# Tuning a nanobody against a Tsi6 domain-containing protein

The target is a Tsi6 domain-containing protein from Bacteroidota.

Target sequence: MTNTENLRNACEAASQVFAKINKGRYIDLQSKLEYCIGSYDHDKNPVGLYEFGEVAVMELKAFKEQNPRKVNKKIIEDLEKSLKS

Starting nanobody, numbered sequentially rather than by an antibody scheme: EVQLVESGGGLVQPGGSLRLSCAASGRISGVIILGWFRQAPGKGRELVASILVRFDSTYYPDSVEGRFTISRDNAKRMVYLQMNSLRAEDTAVYYCAALARLPGGRYELYWGQGTQVTVSS

In silico complex, binder last:
Amino acid sequence: MTNTENLRNACEAASQVFAKINKGRYIDLQSKLEYCIGSYDHDKNPVGLYEFGEVAVMELKAFKEQNPRKVNKKIIEDLEKSLKS
Amino acid sequence: EVQLVESGGGLVQPGGSLRLSCAASGRISGVIILGWFRQAPGKGRELVASILVRFDSTYYPDSVEGRFTISRDNAKRMVYLQMNSLRAEDTAVYYCAALARLPGGRYELYWGQGTQVTVSS
């Protein structure tokens, strides 16, 4: 699996976390991630995944600080790893 | 370490405007995202604006898009949040935040102390 496919899958996992929270605050970011996933699936351009993947790291870390049991550390770690390349 | 200090909060009437400032110092060369979060009483912190340092690309959630603008001045190491058309629901403590990528690829999130914004008639 290519690094951009790994990034795509990590962004999808992050999107699922935001969807599970479902508190209104994360609907916008979740929608942006799903759009970027769909765009990548269509033309394999990963630009949006890199951009919103980093925003997702920030949001997940911020959320986990106040809700440590609601975010699996692995999801953040996988996303960080995928963004390195 | 990155240090962030917010200023510019205060009391404002609905429909008013306010400009928040954030001074960044310390090891800022690794910062990849600068942003503003807010926290209303009894709620969690929520992102209201971010800017990717490399590309100057901005992100806003729908709740503030068109009303809030993030900007920065690299020479002064400042980040700003211009807030227009303020509403009662914008009342919160506003925090400047920085996401840095550290040597070895680990990300670290830094926070300011916060500045209070109150929108009240």

All structures and binding outcomes here are computed predictions, not measurements.

## 1. Tyr59Gly

Does Tyr59Gly improve predicted recognition of the target?

Result: No, predicted recognition worsens. In the binder's CDR2 loop, Tyr59 rests against the target's Lys32, Phe52 and Val55. Glycine has no side chain and makes no lasting contact, so the lost packing probably explains the decline. The starting design remains the parent, the best design so far and the base for the next change.

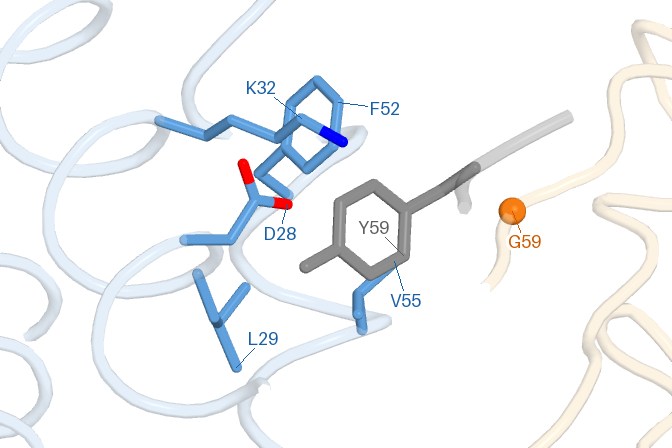
Tyr59Gly near target Leu29, Lys32, Phe52 and Val55, with the old side chain gray, the new residue orange and target residues blue. Dashes in these pictures mark polar contacts in a single prediction; the text counts only contacts that most of the models share.

## 2. Ile33Tyr

Before Ile33Tyr goes on an order sheet, is it expected to hurt binding?

Result: Yes, predicted binding suffers badly. Ile33, in the binder's CDR1, lies against Glu54, Val55 and Met58 on a target helix. With tyrosine there, the binder cannot be reliably placed on the target. The ring may be too large for the space, and the parent keeps isoleucine.

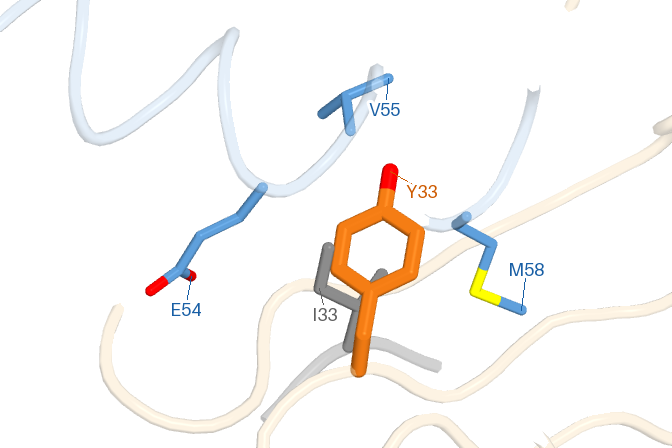
Ile33Tyr beside target Glu54, Val55 and Met58.

## 3. Tyr59Ala/Leu99Glu/Gly104Tyr

Does Tyr59Ala/Leu99Glu/Gly104Tyr outperform the parent in modelled binding?

Result: No, it is predicted to underperform by a wide margin. The variant removes the binder's Tyr59 ring and puts a charge where Leu99, in CDR3, meets the target's nonpolar Val57 and Met58. It also enlarges binder Gly104, which only grazes target Lys84. No dependable complex emerges, and the blame cannot be assigned to any single change.

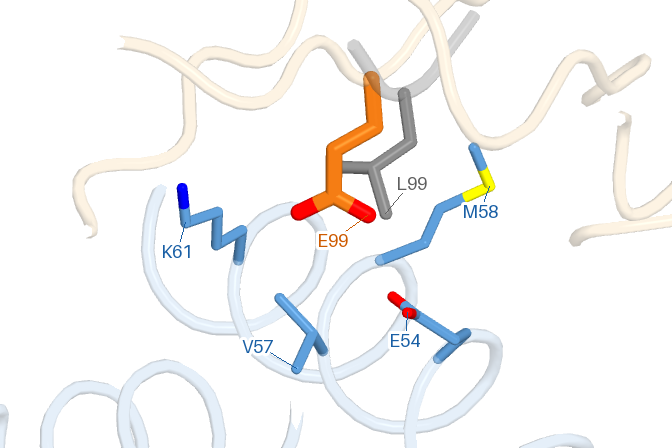
Leu99Glu with target Glu54, Val57, Met58 and Lys61.

## 4. Leu52Glu

What happens to predicted affinity when Leu52Glu is introduced?

Result: Predicted affinity rises. Leu52, in the binder's CDR2, leans on target Glu51, whereas the new glutamate finds no consistent partner. The contacts do not explain the gain, since packing is lost and like charges would normally repel. This variant becomes the parent.

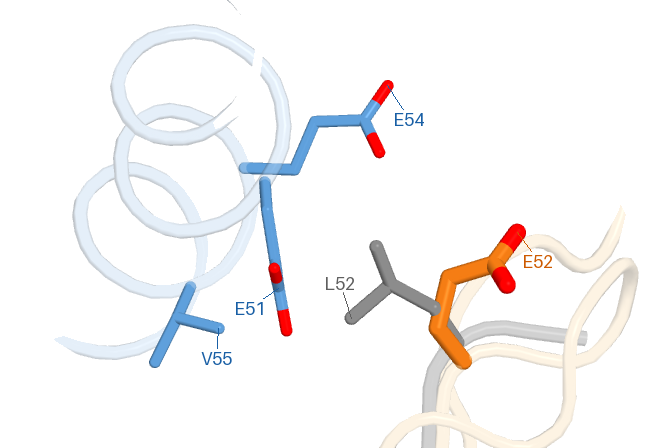
Leu52Glu near target Glu51, Glu54 and Val55.

## 5. Ile32Asp/Ser57Arg/Leu99Phe

Does Ile32Asp/Ser57Arg/Leu99Phe confer better modelled recognition?

Result: No, modelled recognition worsens sharply. In the parent, Ile32 sits against target Glu54, Ser57 skims target Glu51, and Leu99 covers target Val57 and Met58. The variant has no trustworthy bound arrangement. Aspartate could repel Glu54 and phenylalanine could crowd the helix, but neither change is tested alone.

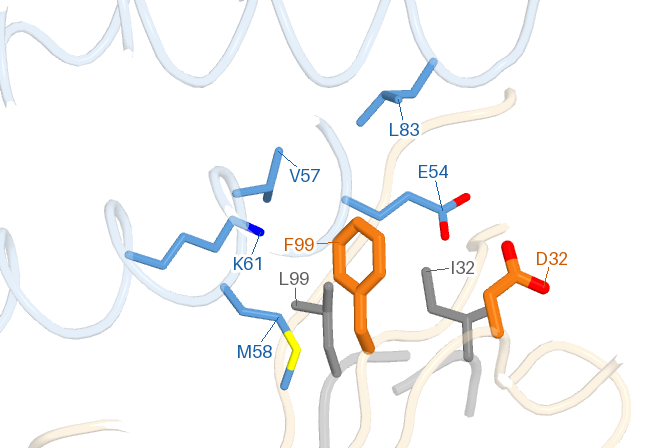
Leu99Phe and Ile32Asp with target Glu54, Val57, Met58 and Lys61.

## 6. Tyr59Leu/Leu99Arg/Tyr107Phe

Is Tyr59Leu/Leu99Arg/Tyr107Phe expected to harm binding?

Result: Yes, computed binding suffers greatly. The parent's Tyr59 hydrogen-bonds to the backbone of target Leu29, and its Tyr107 to target Glu54. Neither replacement side chain can make such a bond, while arginine at binder position 99 brings charge to a nonpolar patch. Any of these could contribute, and the variant's placement is too uncertain to say more.

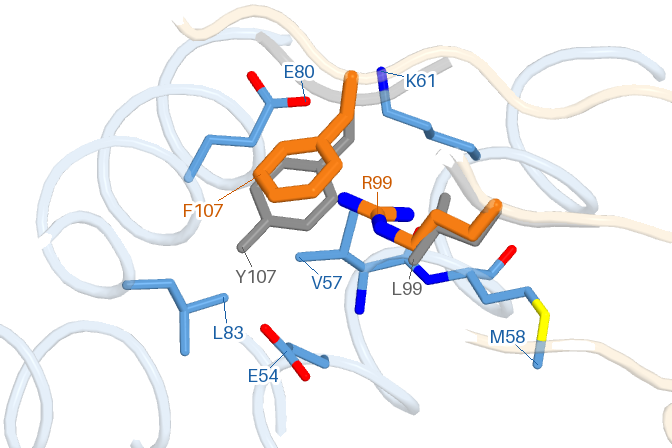
Tyr107Phe and Leu99Arg laid onto the parent's pose, near target Glu54, Val57, Met58 and Glu80.

## 7. Tyr107Gln

Is it fair to say that Tyr107Gln beats the parent in predicted binding?

Result: Yes, it is predicted to outperform the parent. At this CDR3 position, glutamine preserves tyrosine's hydrogen bond to target Glu54, its packing against Val57 and Glu80, and the backbone hydrogen bonds to Lys61 and Glu80. It gives up packing against target Glu54 and Leu83.

Elsewhere, binder Gly104 gains a backbone hydrogen bond to target Lys84, while binder Gln39 loses its bond to target Gln66. A slimmer polar side chain may let the loop settle more comfortably. The parent now carries Leu52Glu/Tyr107Gln.

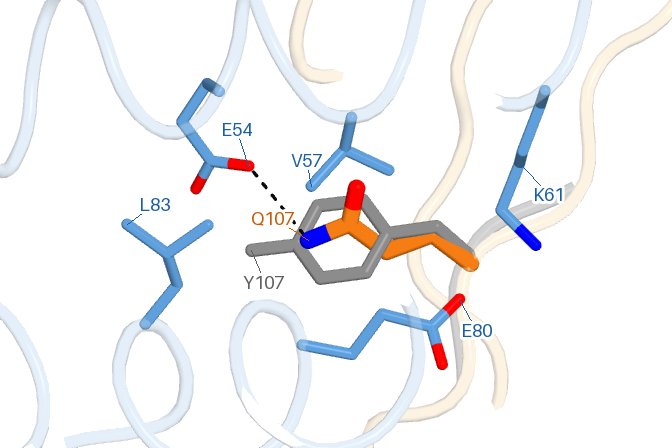
Tyr107Gln among target Glu54, Val57, Lys61, Glu80 and Leu83.

## 8. Leu109Tyr

How does computed affinity respond to Leu109Tyr?

Result: Computed affinity falls steeply. Leu109, in the binder's CDR3, nestles against target Met58, Lys61 and Ala62. Tyrosine leaves the binding geometry unresolved, perhaps because its long, flat ring cannot fit where leucine does.

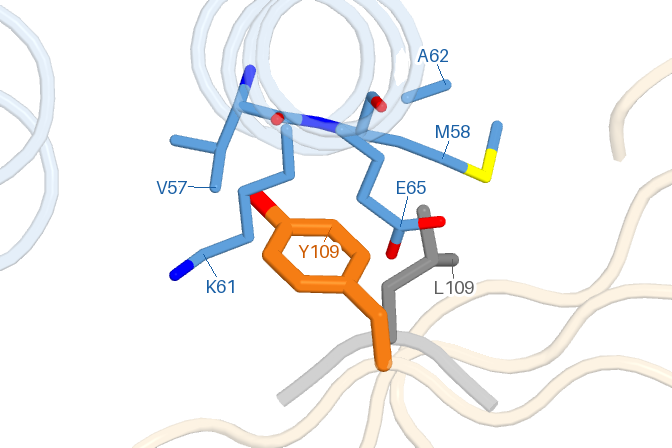
Leu109Tyr laid onto the parent's pose, beside target Met58, Lys61, Ala62 and Glu65.

## 9. Leu109Gln

Does Leu109Gln improve predicted recognition?

Result: No, predicted recognition is much worse. Glutamine is closer to leucine in size, yet it too yields no convincing complex. Bulk alone therefore seems an incomplete explanation: the surface around target Met58 and Ala62 probably also needs a nonpolar partner.

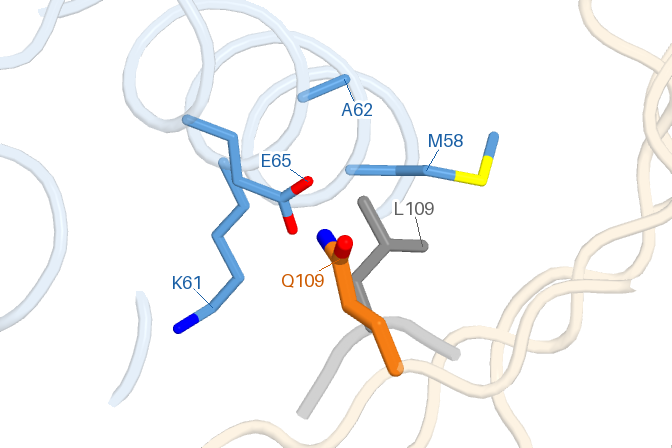
Leu109Gln laid onto the parent's pose, with target Met58, Lys61, Ala62 and Glu65.

## 10. Leu99Trp

Should anyone ordering Leu99Trp expect it to hurt binding?

Result: Yes, modelled binding suffers severely. Tryptophan is largely hydrophobic, but far bigger than the leucine that lies across target Val57 and Met58, and the binder no longer docks in a reliable way. Crowding is a plausible cause. The earlier combinations that replace binder Leu99 also fare poorly, but this variant isolates the position.

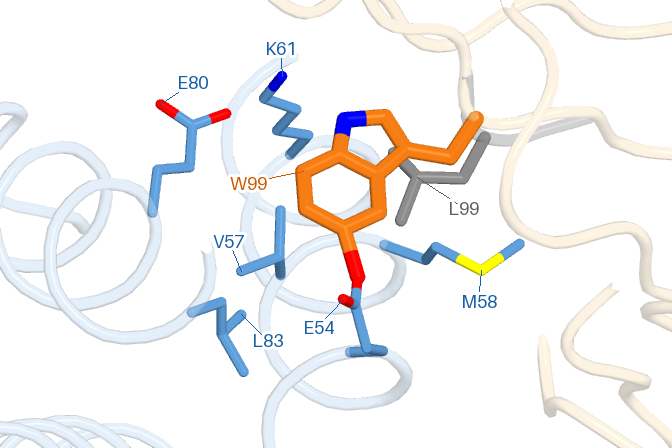
Leu99Trp near target Val57, Met58, Lys61 and Leu83.

## 11. Ile33Met

Does the Ile33Met variant outperform the parent in computed binding?

Result: No, it is predicted to underperform. Methionine reaches the same target residues as isoleucine, namely Glu54, Val55 and Met58, but the binder's framework residue Leu47 loses contact with Met58. The longer side chain may disturb the packing around it.

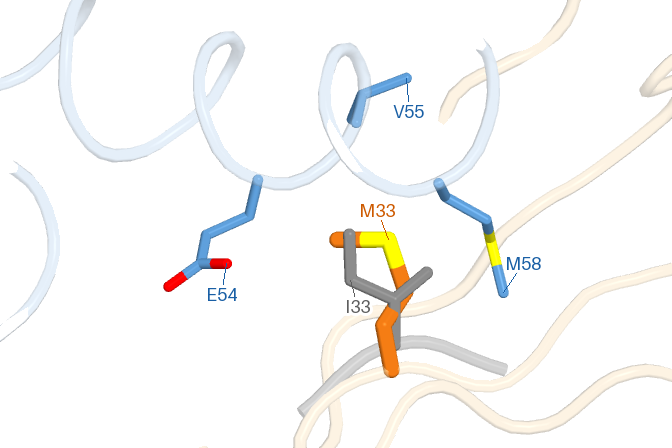
Ile33Met beside target Glu54, Val55 and Met58.

## 12. Ile33Ala/Gly104Arg/Leu109Ile

What does Ile33Ala/Gly104Arg/Leu109Ile do to predicted affinity?

Result: Predicted affinity drops a long way. The binder's Ile33 and Leu109 both touch target Met58, and this variant shortens one and moves the branch point of the other. Arginine also replaces the flexible glycine whose backbone bonds to target Lys84. No credible bound structure results, and the individual effects cannot be separated.

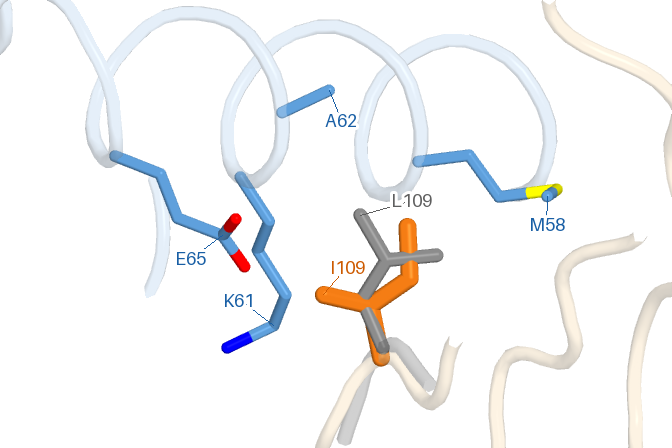
Leu109Ile with target Met58, Lys61, Ala62 and Glu65.

## 13. Gly105Ala

Does Gly105Ala confer improved recognition in the predictions?

Result: No, predicted recognition is essentially unaffected. Gly105, in the binder's CDR3, only brushes target Glu80 and Lys84, while alanine rests against target Lys81. That contact brings no clear benefit, suggesting a tolerant spot at the edge of the interface. The parent keeps glycine.

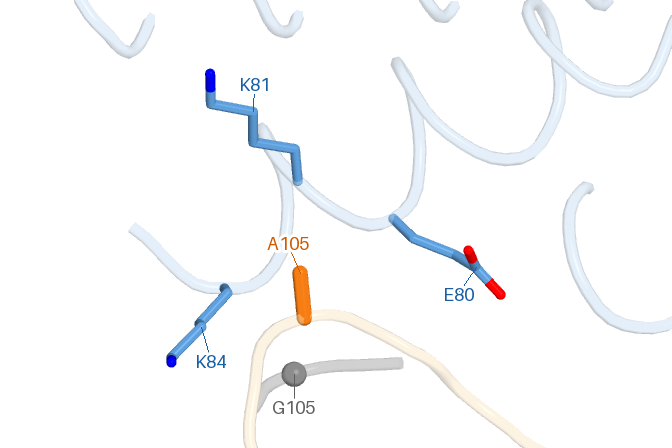
Gly105Ala near target Glu80, Lys81 and Lys84.

## 14. Ser50Asn

Is Ser50Asn predicted to hurt binding?

Result: Yes, predicted binding suffers heavily. Ser50, in the binder's CDR2, makes only glancing contact with target Val55 and Met58, as does asparagine. However, binder Leu47 loses its packing against Met58, just as with Ile33Met. The larger polar group may intrude on this nonpolar patch, though the contacts hardly account for so big a drop.

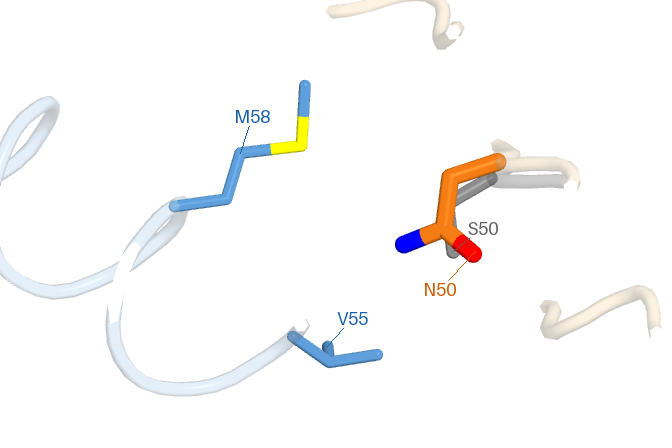
Ser50Asn beside target Val55 and Met58.

## 15. Tyr59Leu

Is it fair to say that Tyr59Leu alone beats the parent in modelled binding?

Result: No, it is predicted to fall far short. Tyrosine hydrogen-bonds to the backbone of target Leu29 and fits against Leu29, Lys32, Phe52 and Val55. Leucine scarcely reaches Phe52 and Val55. Binder Asp62 also loses its backbone hydrogen bond and packing with target Asp28, although binder Leu47 gains contact with target Arg25. Together with Tyr59Gly, this suggests that tyrosine's reach, ring or hydroxyl matters here.

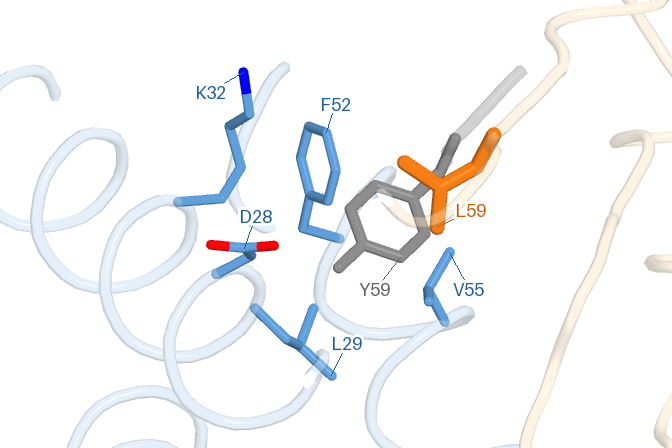
Tyr59Leu among target Asp28, Leu29, Lys32, Phe52 and Val55.

## 16. Ile32Phe/Leu99Phe/Leu109Val

What happens to modelled affinity with Ile32Phe/Leu99Phe/Leu109Val?

Result: Modelled affinity falls sharply. The parent's side chains at these positions line the target helix from Glu54 to Ala62. Every replacement is hydrophobic, yet the variant finds no well-defined placement. Shape seems to matter as well as hydrophobicity, though no single change can be held responsible.

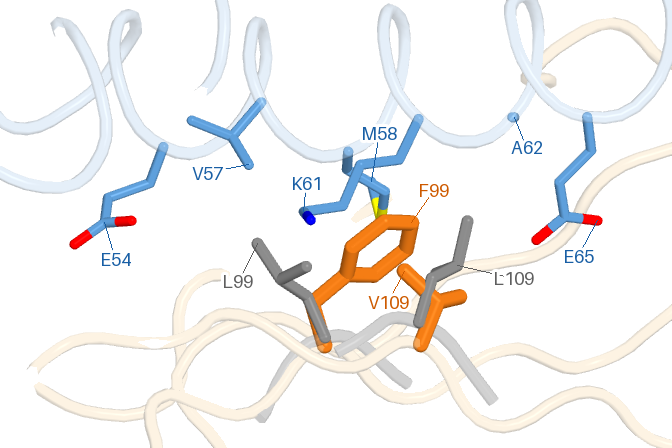
Leu99Phe and Leu109Val laid onto the parent's pose, with target Val57, Met58, Lys61 and Ala62.

## 17. Gly105Pro

Does Gly105Pro improve computed recognition?

Result: No, computed recognition stays about level. Proline lies against target Lys81 and Lys84, making fuller contact than glycine does. As with alanine, the loop appears to accept a less flexible residue without profiting from it. The parent is unchanged.

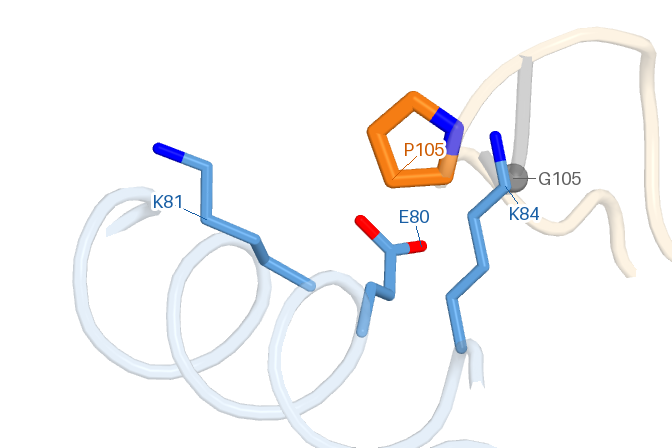
Gly105Pro near target Glu80, Lys81 and Lys84.

## 18. Ile33Val/Glu52Thr/Ser57Thr

Before Ile33Val/Glu52Thr/Ser57Thr is ordered, is it expected to hurt binding?

Result: No, it is predicted to help. In the parent, Glu52 has no stable partner and Ser57 only skims target Glu51. Both threonines hydrogen-bond to Glu51 and pack against it, Thr57 also meets target Phe52, and binder Phe55 gains contact with Glu51.

Binder Val33 still touches target Glu54 and Met58, but neither it nor binder Tyr59 retains packing with target Val55. Binder Gln107 also loses its hydrogen bond to target Glu54. The small hydroxyl-bearing side chains around the Glu51 carboxylate may outweigh these losses, but the changes arrive together and none can claim the credit. All are carried forward.

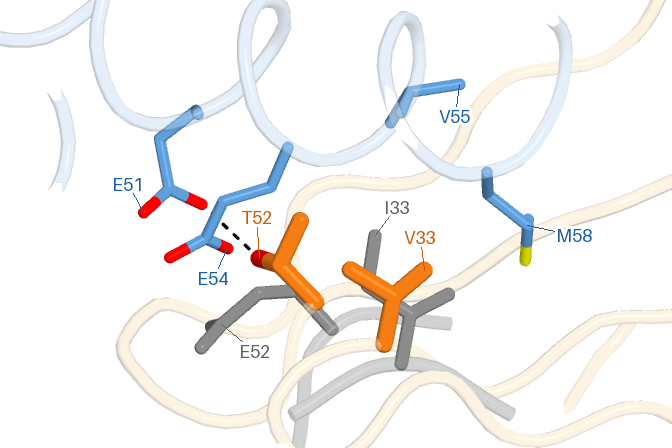
Ile33Val and Glu52Thr with target Glu51, Glu54, Val55 and Met58.

## What this target wants from a binder

The best design is Ile33Val/Leu52Thr/Ser57Thr/Tyr107Gln relative to the start. It is predicted to bind far better than the starting nanobody, and its interface is modelled with confidence.

Final sequence: EVQLVESGGGLVQPGGSLRLSCAASGRISGVIVLGWFRQAPGKGRELVASITVRFDTTYYPDSVEGRFTISRDNAKRMVYLQMNSLRAEDTAVYYCAALARLPGGRQELYWGQGTQVTVSS

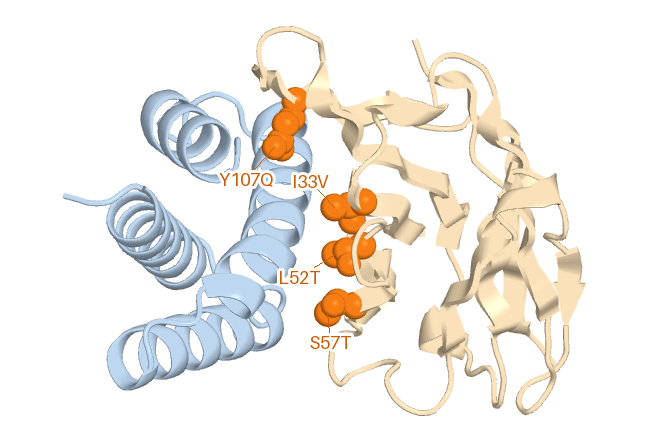
The whole final complex, with the target pale blue, the binder pale orange and side chains that differ from the start as orange spheres.

The predictions favor closely fitted aliphatic side chains around target Val57, Met58 and Ala62: leucine at binder positions 99 and 109, and valine or isoleucine at 33. They also favor tyrosine at binder position 59, reaching target Leu29, Lys32 and Phe52. The binder's framework residues Phe37, Leu47 and Trp111 add packing along the helix, although no variant tests them.

Around that core, the favored partners are polar. Glutamine does better than tyrosine at binder position 107, where backbone hydrogen bonds to target Lys61 and Glu80 persist. Threonines at 52 and 57 engage target Glu51, though they are tested only together with Val33. Binder position 105 accepts alanine or proline without clear gain.

The predictions argue against longer or bulkier residues at binder positions 33 and 99, asparagine in place of the small Ser50, tyrosine or glutamine at 109, and removal of the Tyr59 ring.